# A helical minibinder for a DUF2155 protein

The starting design is an 86-residue minibinder that rests two helices against a bacterial DUF2155 domain-containing protein. Every structure and binding effect described here is computed, not measured.

Target: MKFFKPLPTHCLFAVACLTGYLSGVSASFAQETTRLSNPVAVFSGLDKITGRITTFDVYIGETYQFGALQVTPRVCYSNSADEATRTDGFVEVNEITLDKKIKRIFTGWMFADSPGLNAVEHPIYDVWLKDCKQKSKVPAPQ

Starting design: KIIIIITIHIYYLIIKSYVYSYYERLIERFEENIRRLKRGGGNSRERRMVIRRLKRSAERLEEEMERAMERMEALYLALMLIVLAA

Co-folded model of the target and the binder:
């Protein structure tokens, strides 16, 4: 998966090592298609002025206002039986500008184990996906 | 015409100082937050990532300040050329 380049010797050794490693780790290896779709995404937000980090839960499809950012998770997936955390979500982030207009500033995948890959660019506020979970203390919308 | 030239120059200096102070206050705030996060101990991955994002944001603010200064200087020079040509 990481190596699609024409380096057959390195790919062969990598496949052999990965096959042995995966065989030892997953006797039921299946390329991990068993992904949980979670109803709640957990985000962290940074206010760069105060330096404060806030964690907040958002139900899929709902929009949370963090400062000038409107955060809407569309899906949030996690692995059900893998110790390696693979938590990712598709997230839309809008900005409410000073003239009260809404501008889309990010739409794409966020990866909880690699939060530096998502580039929400705002001068004051920052958000990133922290986790996906099945339940939240926040009351569910109805 | 000397009065006009002096007035434009004074306004340029005042506006330049205001713009510089605005960006510098923001940059100093980010730097102070970086220092607080470093003092807090621990080395969580989230803390290190936040420090990197704050550093990158401060660098972007410096770049924006430089561009604003360049634009102000260009406008100032254009105004001075117009006034001197009259």
């Amino acid at each position: 998966m990481k190596f699609f380049k024409p380096l057959p010797t390195h790919c062969l050794f990598a496949v052999a090592c990965l096959t042995g490693y995966l065989s030892g780790v997953s006797a039921s290896f299946a390329q991990e298609t068993t992904r949980l779709s979670n109803p709640v995404a957990v985000f962290s937000g940074l206010d760069k002025i105060t330096g404060r980090i806030t964690t907040f839960d958002v139900y899929i499809g709902e929009t949370y206002q963090f400062g000038a950012l409107q955060v809407t998770p569309r899906v949030c997936y996690s692995n059900s039986a893998d110790e390696a955390t693979r938590t990712d979500g598709f997230v839309e982030v809008n900005e409410i500008t000073l003239d009260k207009k809404i501008k889309r500033i990010f739409t794409g995948w966020m990866f909880a184990d690699s939060p530096g890959l998502n580039a929400v660019e705002h001068p004051i506020y920052d958000v990133w996906l922290k986790d996906c979970k099945q339940k939240s203390k926040v009351p569910a919308p109805q | 015409k000397i009065i006009i030239i002096i007035t434009i120059h004074i306004y340029y200096l005042i506006i330049k100082s205001y713009v510089y102070s605005y960006y510098e206050r923001l940059i100093e705030r980010f730097e102070e937050n970086i220092r607080r996060l470093k003092r807090g101990g621990g080395n969580s991955r989230e803390r290190r990532m936040v420090i990197r994002r704050l550093k990158r944001s401060a660098e972007r603010l410096e770049e924006e300040m430089e561009r604003a200064m360049e634009r102000m200087e260009a406008l100032y020079l254009a105004l001075m050329l117009i006034v001197l040509a009259a």

Binder helix 1 follows a target loop: R29 touches target I49, F30 touches K48, and N33 hydrogen-bonds to the backbone of both. On helix 2, binder M49, V50 and L54 cover target L46, I53, P115 and W128 between them, while binder R53 and R60 form salt bridges with target D126 and E121, respectively.

Each step mutates the best design so far, called the reference, and is compared with it. Mutations carry forward only when the reference changes.

## The K48–G51 loop and nearby P123

What happens when L37Y on helix 1 is combined with S57G and A58I on helix 2?

Prediction: The calculation favors this design, which becomes the reference. L37 has no steady partner, whereas Y37 lies against target G51 and hydrogen-bonds to its backbone. G57 gives up serine's hydrogen bond to target K48, and position 58 makes no lasting contact either way. Elsewhere, binder R56 gains a salt bridge with target E121. Tyrosine's reach and hydroxyl may help, but its contribution is not isolated.

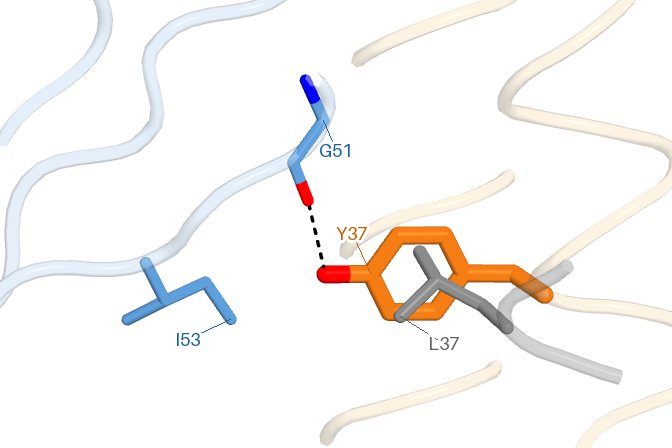
L37Y beside target G51 and I53, with the old side chain gray, the new one orange and target residues blue. Throughout, dashed lines are the polar contacts of just the one model drawn; a bond that most other predictions lack is treated as absent in the text.

Does E64T, on helix 2, make a difference?

Prediction: Computed binding is about the same. The shorter threonine loses glutamate's contact with target P123, and binder R60 loses its salt bridge with target E121. Neither interaction appears essential.

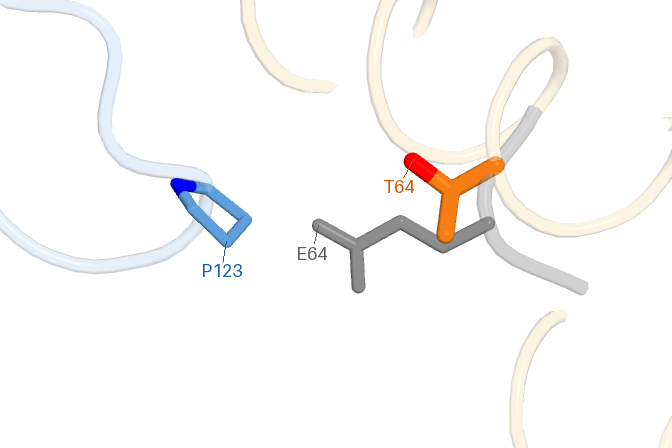
E64T with target P123.

How does L54D fare on the same helix?

Prediction: It is expected to be a far weaker binder. L54 rests against target K48, and the variant cannot be placed reliably. Although aspartate could pair with lysine, replacing a hydrophobic side chain with a partly buried charge probably costs much more.

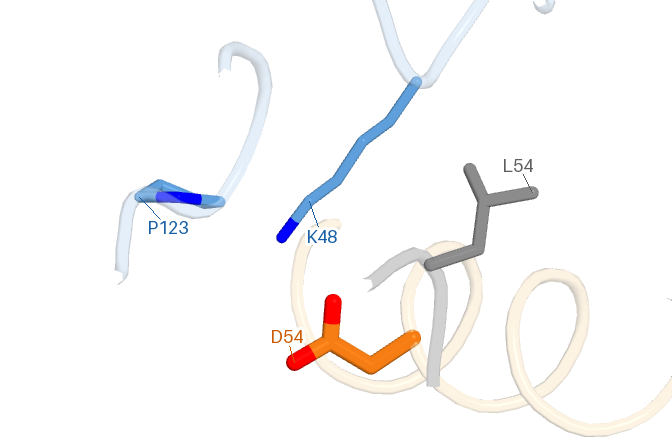
L54D with target K48 and P123.

What about L26W on helix 1?

Prediction: The variant is predicted to bind more weakly. Leucine and the bulkier tryptophan both lean on target I49, so the contacts do not explain the loss.

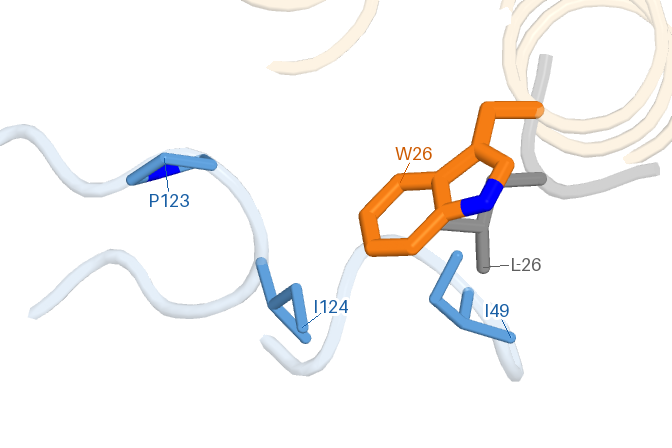
L26W with target I49, P123 and I124.

## The E121–W128 surface and neighboring I49

What follows from pairing R53K with R60L on helix 2?

Prediction: The pair is predicted to bind more tightly and joins the reference. K53 keeps arginine's salt bridge with target D126 and its contact with W128, though not with L46. L60 trades a salt bridge with target E121 for packing along E121, H122 and P123, and binder L61 now reaches P123 too. Broader nonpolar coverage may explain the gain, though this step cannot separate the mutations.

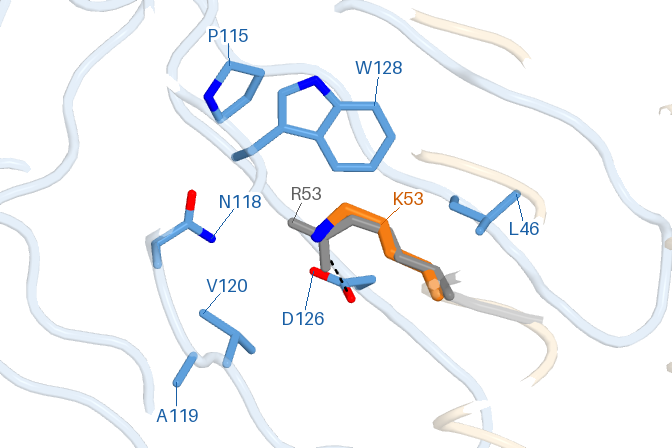
R53K with target residues including L46, D126 and W128.

Does R29K matter on helix 1?

Prediction: The calculation has no clear preference. Lysine keeps the charge but only grazes target I49, where arginine sits closely, suggesting that this contact contributes little.

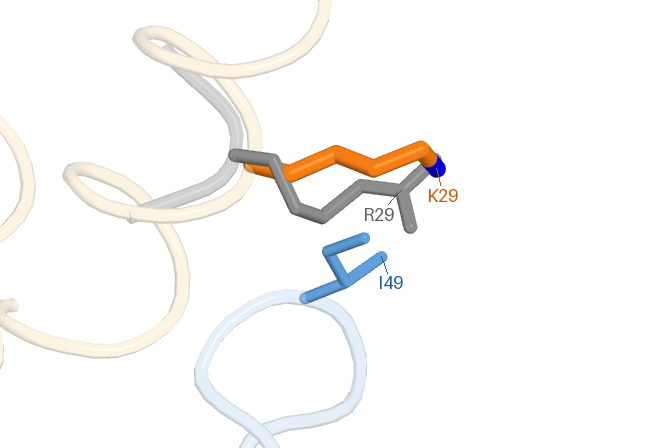
R29K with target I49.

How do R52I, R56Q and L60E act together on helix 2?

Prediction: They are strongly disfavored by the calculation. Position 52 loses a faint contact with target G116, Q56 loses the salt bridge with E121, and E60 only brushes K48 and H122 in place of leucine's broad contact. Removing positive charges and adding a negative one plausibly suits the area around target E121 poorly, but no single mutation can be blamed.

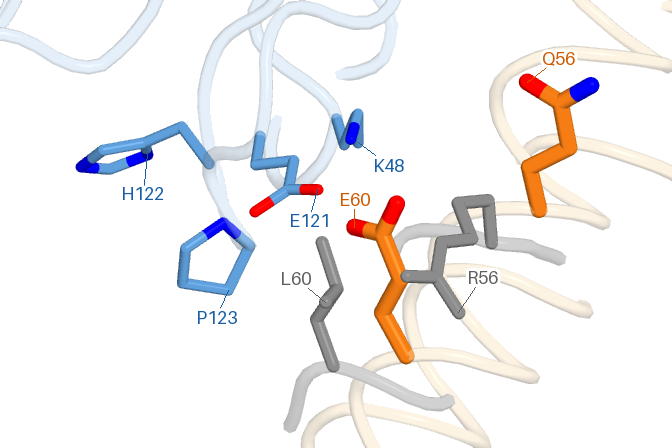
L60E and R56Q with target K48, E121, H122 and P123.

## From K48 across to W128

What does F30I do on helix 1?

Prediction: It gives what is expected to be a stronger binder, and the new reference. Isoleucine keeps the contacts with target K48 and I49 and drops those with P123 and I124, while binder L54 regains contact with target L46. The smaller hydrophobic side chain may let the helices settle more comfortably.

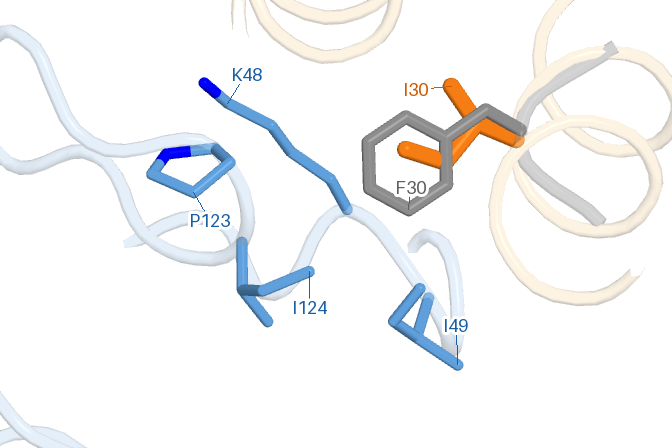
F30I with target K48, I49, P123 and I124.

What if I30K and N33E on helix 1 accompany V50I on helix 2?

Prediction: Binding is predicted to be much weaker, and no dependable arrangement emerges. In the reference, I30 and N33 hold target K48 and I49, and V50 meets L46. New charges against the loop, or extra bulk beside L46, could be responsible.

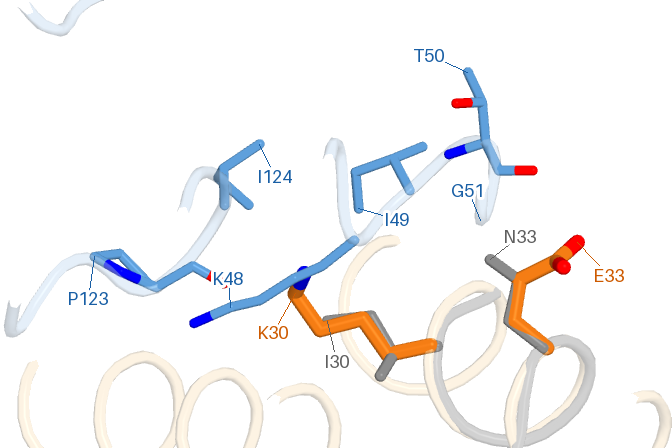
N33E and I30K, laid onto the reference pose, with target K48–G51, P123 and I124.

Where do M49V, K53D and G57I on helix 2 lead?

Prediction: The calculation heavily disfavors them and leaves the binder's position uncertain. In the reference, M49 covers target P115, G116 and W128, K53 pairs with D126, and G57 skims K48 and P123. Aspartate might repel D126, and isoleucine might not fit in glycine's space.

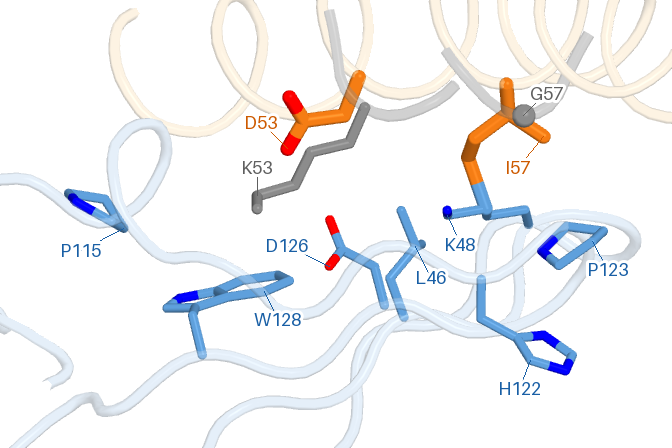
K53D and G57I with target residues including K48, P123, D126 and W128.

How does I30R on helix 1 combine with R45I and L60N on helix 2?

Prediction: A far weaker binder is expected, with no trustworthy model of the complex. R45 has no steady partner to lose, whereas I30 meets target K48 and I49, and L60 spans E121–P123. Making both hydrophobic positions polar is a plausible cause.

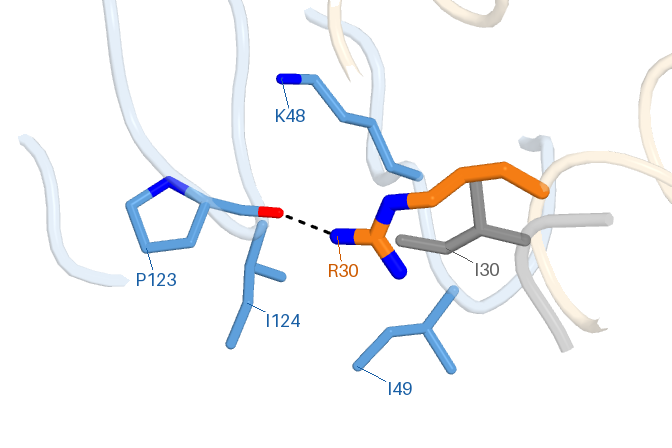
I30R with target K48, I49, P123 and I124.

What is the effect of K53A with L61V on helix 2?

Prediction: This design is predicted to bind more weakly. Alanine cannot form lysine's salt bridge with target D126 and no longer reaches W128. Valine scarcely meets target P123 and I124, which leucine covers. Either shortening could account for the loss.

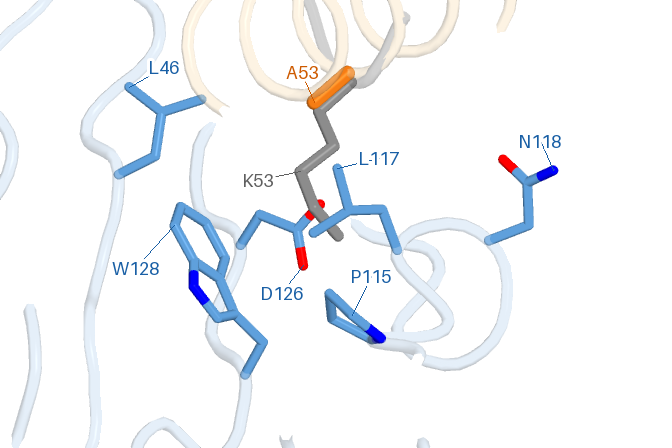
K53A with target residues including L46, L117, D126 and W128.

## Around target I49

How does helix 1 take R29Y?

Prediction: Expected binding is essentially unchanged. Tyrosine lies against target I49 as arginine does. With lysine also accepted, position 29 appears permissive.

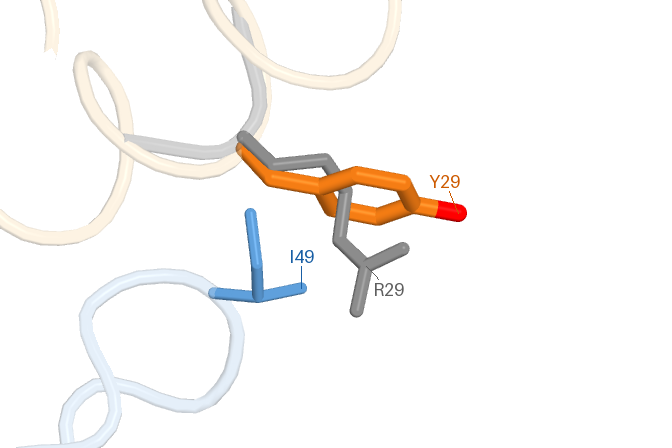
R29Y with target I49.

And L13Q and I30T on helix 1, together with E62Y on helix 2?

Prediction: The calculation rates this about level with the reference. Positions 13 and 62 have no steady target contact before or after. T30 touches target K48 and I49 more lightly than isoleucine does, while binder R36 gains a hydrogen bond to the backbone of target T50, which may compensate.

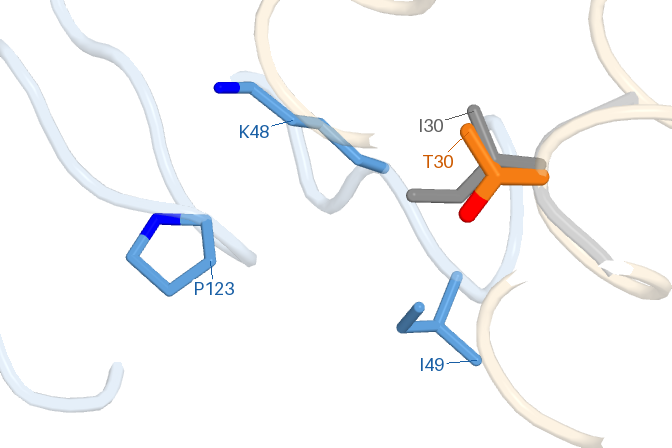
I30T with target K48, I49 and P123.

## The P115 and W128 patch

What happens when K53R returns arginine to helix 2?

Prediction: Computed binding barely moves. Arginine keeps the contacts with target D126 and W128, salt bridge included, and adds a hydrogen bond to the P115 backbone. Either positive residue seems to serve, which suggests that R60L supplies the earlier gain.

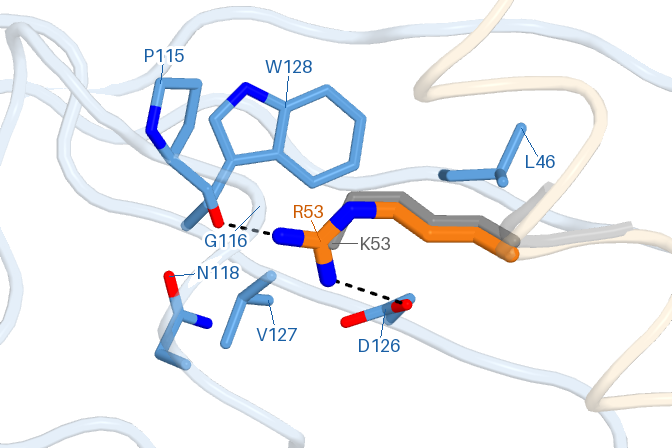
K53R with target residues including P115, D126 and W128.

What comes of I30P on helix 1 with M49R and G57E on helix 2?

Prediction: The variant is predicted to bind far more weakly and finds no reliable placement. Proline may distort the helix where I30 meets target K48 and I49. The other mutations put charges where methionine covers target W128 and glycine approaches P123. Any of these could contribute.

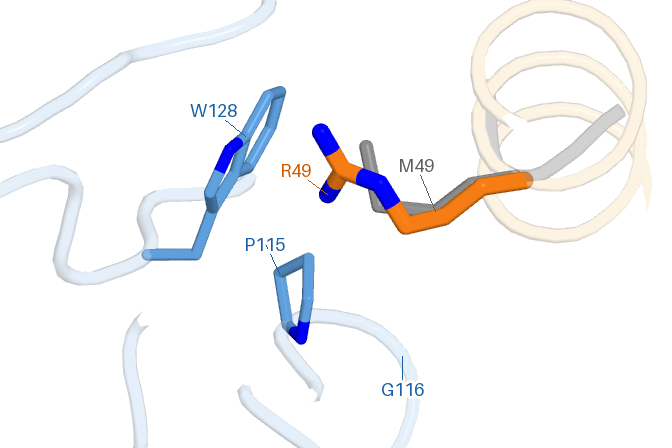
M49R, laid onto the reference pose, with target P115, G116 and W128.

What does M49V do alone?

Prediction: It is neither favored nor disfavored by the calculation. Valine keeps the contact with target P115 but loses G116 and W128, and binder K53 gains a hydrogen bond to the P115 backbone. The earlier loss with M49V therefore probably traces to K53D, G57I or both.

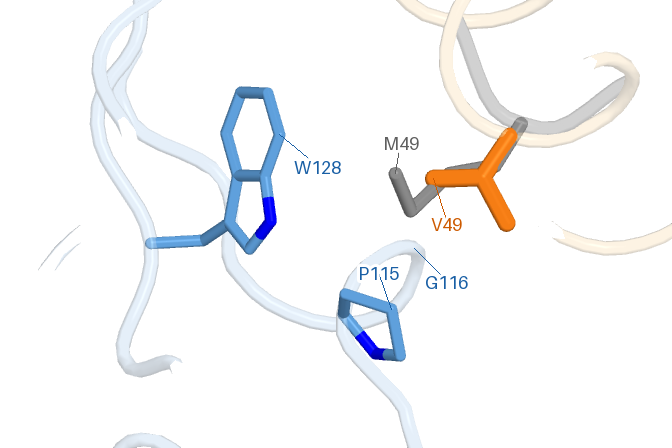
M49V with target P115, G116 and W128.

## The loops at G51 and H122

How does N33F play out on helix 1?

Prediction: It is expected to make a much weaker binder. Phenylalanine touches target I49, T50 and G51, but its ring cannot replace asparagine's hydrogen bonds to the K48 and I49 backbone. Binder Y37 also loses its packing against G51. Those hydrogen bonds probably anchor the helix to the loop.

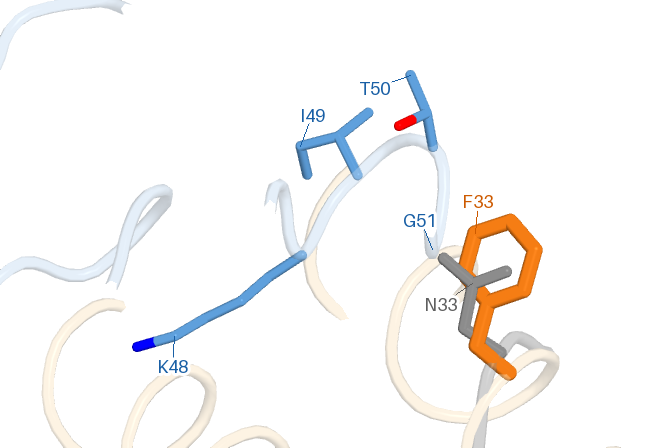
N33F with target K48, I49, T50 and G51.

Does L60I change anything on helix 2?

Prediction: Modelled binding stays about the same. Isoleucine covers target E121, H122 and P123 as leucine does, so hydrophobic character seems to matter more than branching.

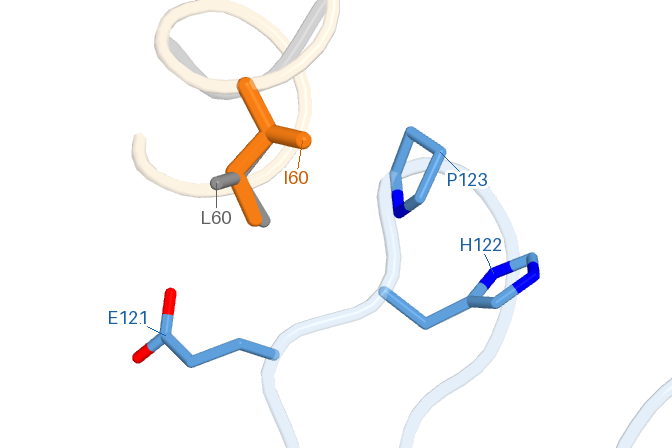
L60I with target E121, H122 and P123.

## The whole interface

The best design carries F30I, L37Y, R53K, S57G, A58I and R60L, and is predicted to bind far more tightly than the starting design.

Final design: KIIIIITIHIYYLIIKSYVYSYYERLIERIEENIRRYKRGGGNSRERRMVIRKLKRGIELLEEEMERAMERMEALYLALMLIVLAA

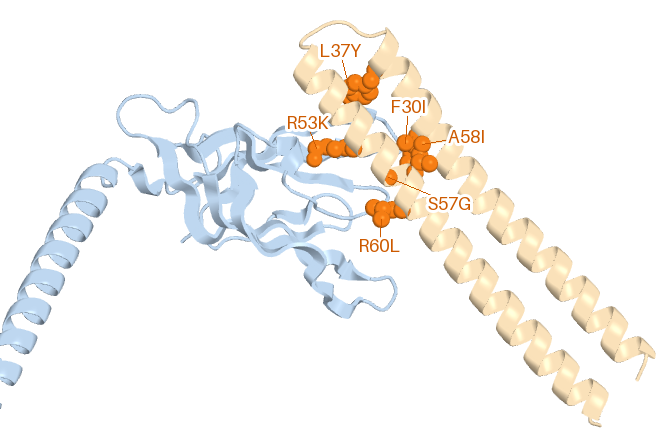
The final complex, with the target pale blue, the binder pale orange and side chains that differ from the start as orange spheres.

Along the target's K48–G51 loop, the predictions favor hydrogen bonds to the backbone, from binder N33 and possibly Y37. They prefer isoleucine to phenylalanine at binder position 30 and leucine to tryptophan at 26.

On helix 2, they favor L54 against target L46 and K48, lysine or arginine at 53 facing D126, and leucine or isoleucine at 60 along E121–P123. Binder R56 and L61 may support that surface, while positions 29, 49 and 64 tolerate the single mutations tried.

The clearest things to avoid are aspartate at 54 and phenylalanine at 33. On the less direct evidence of combined mutations, the predictions also disfavor acidic residues at 53 or 60, a positive charge or proline at 30, and large side chains at 57.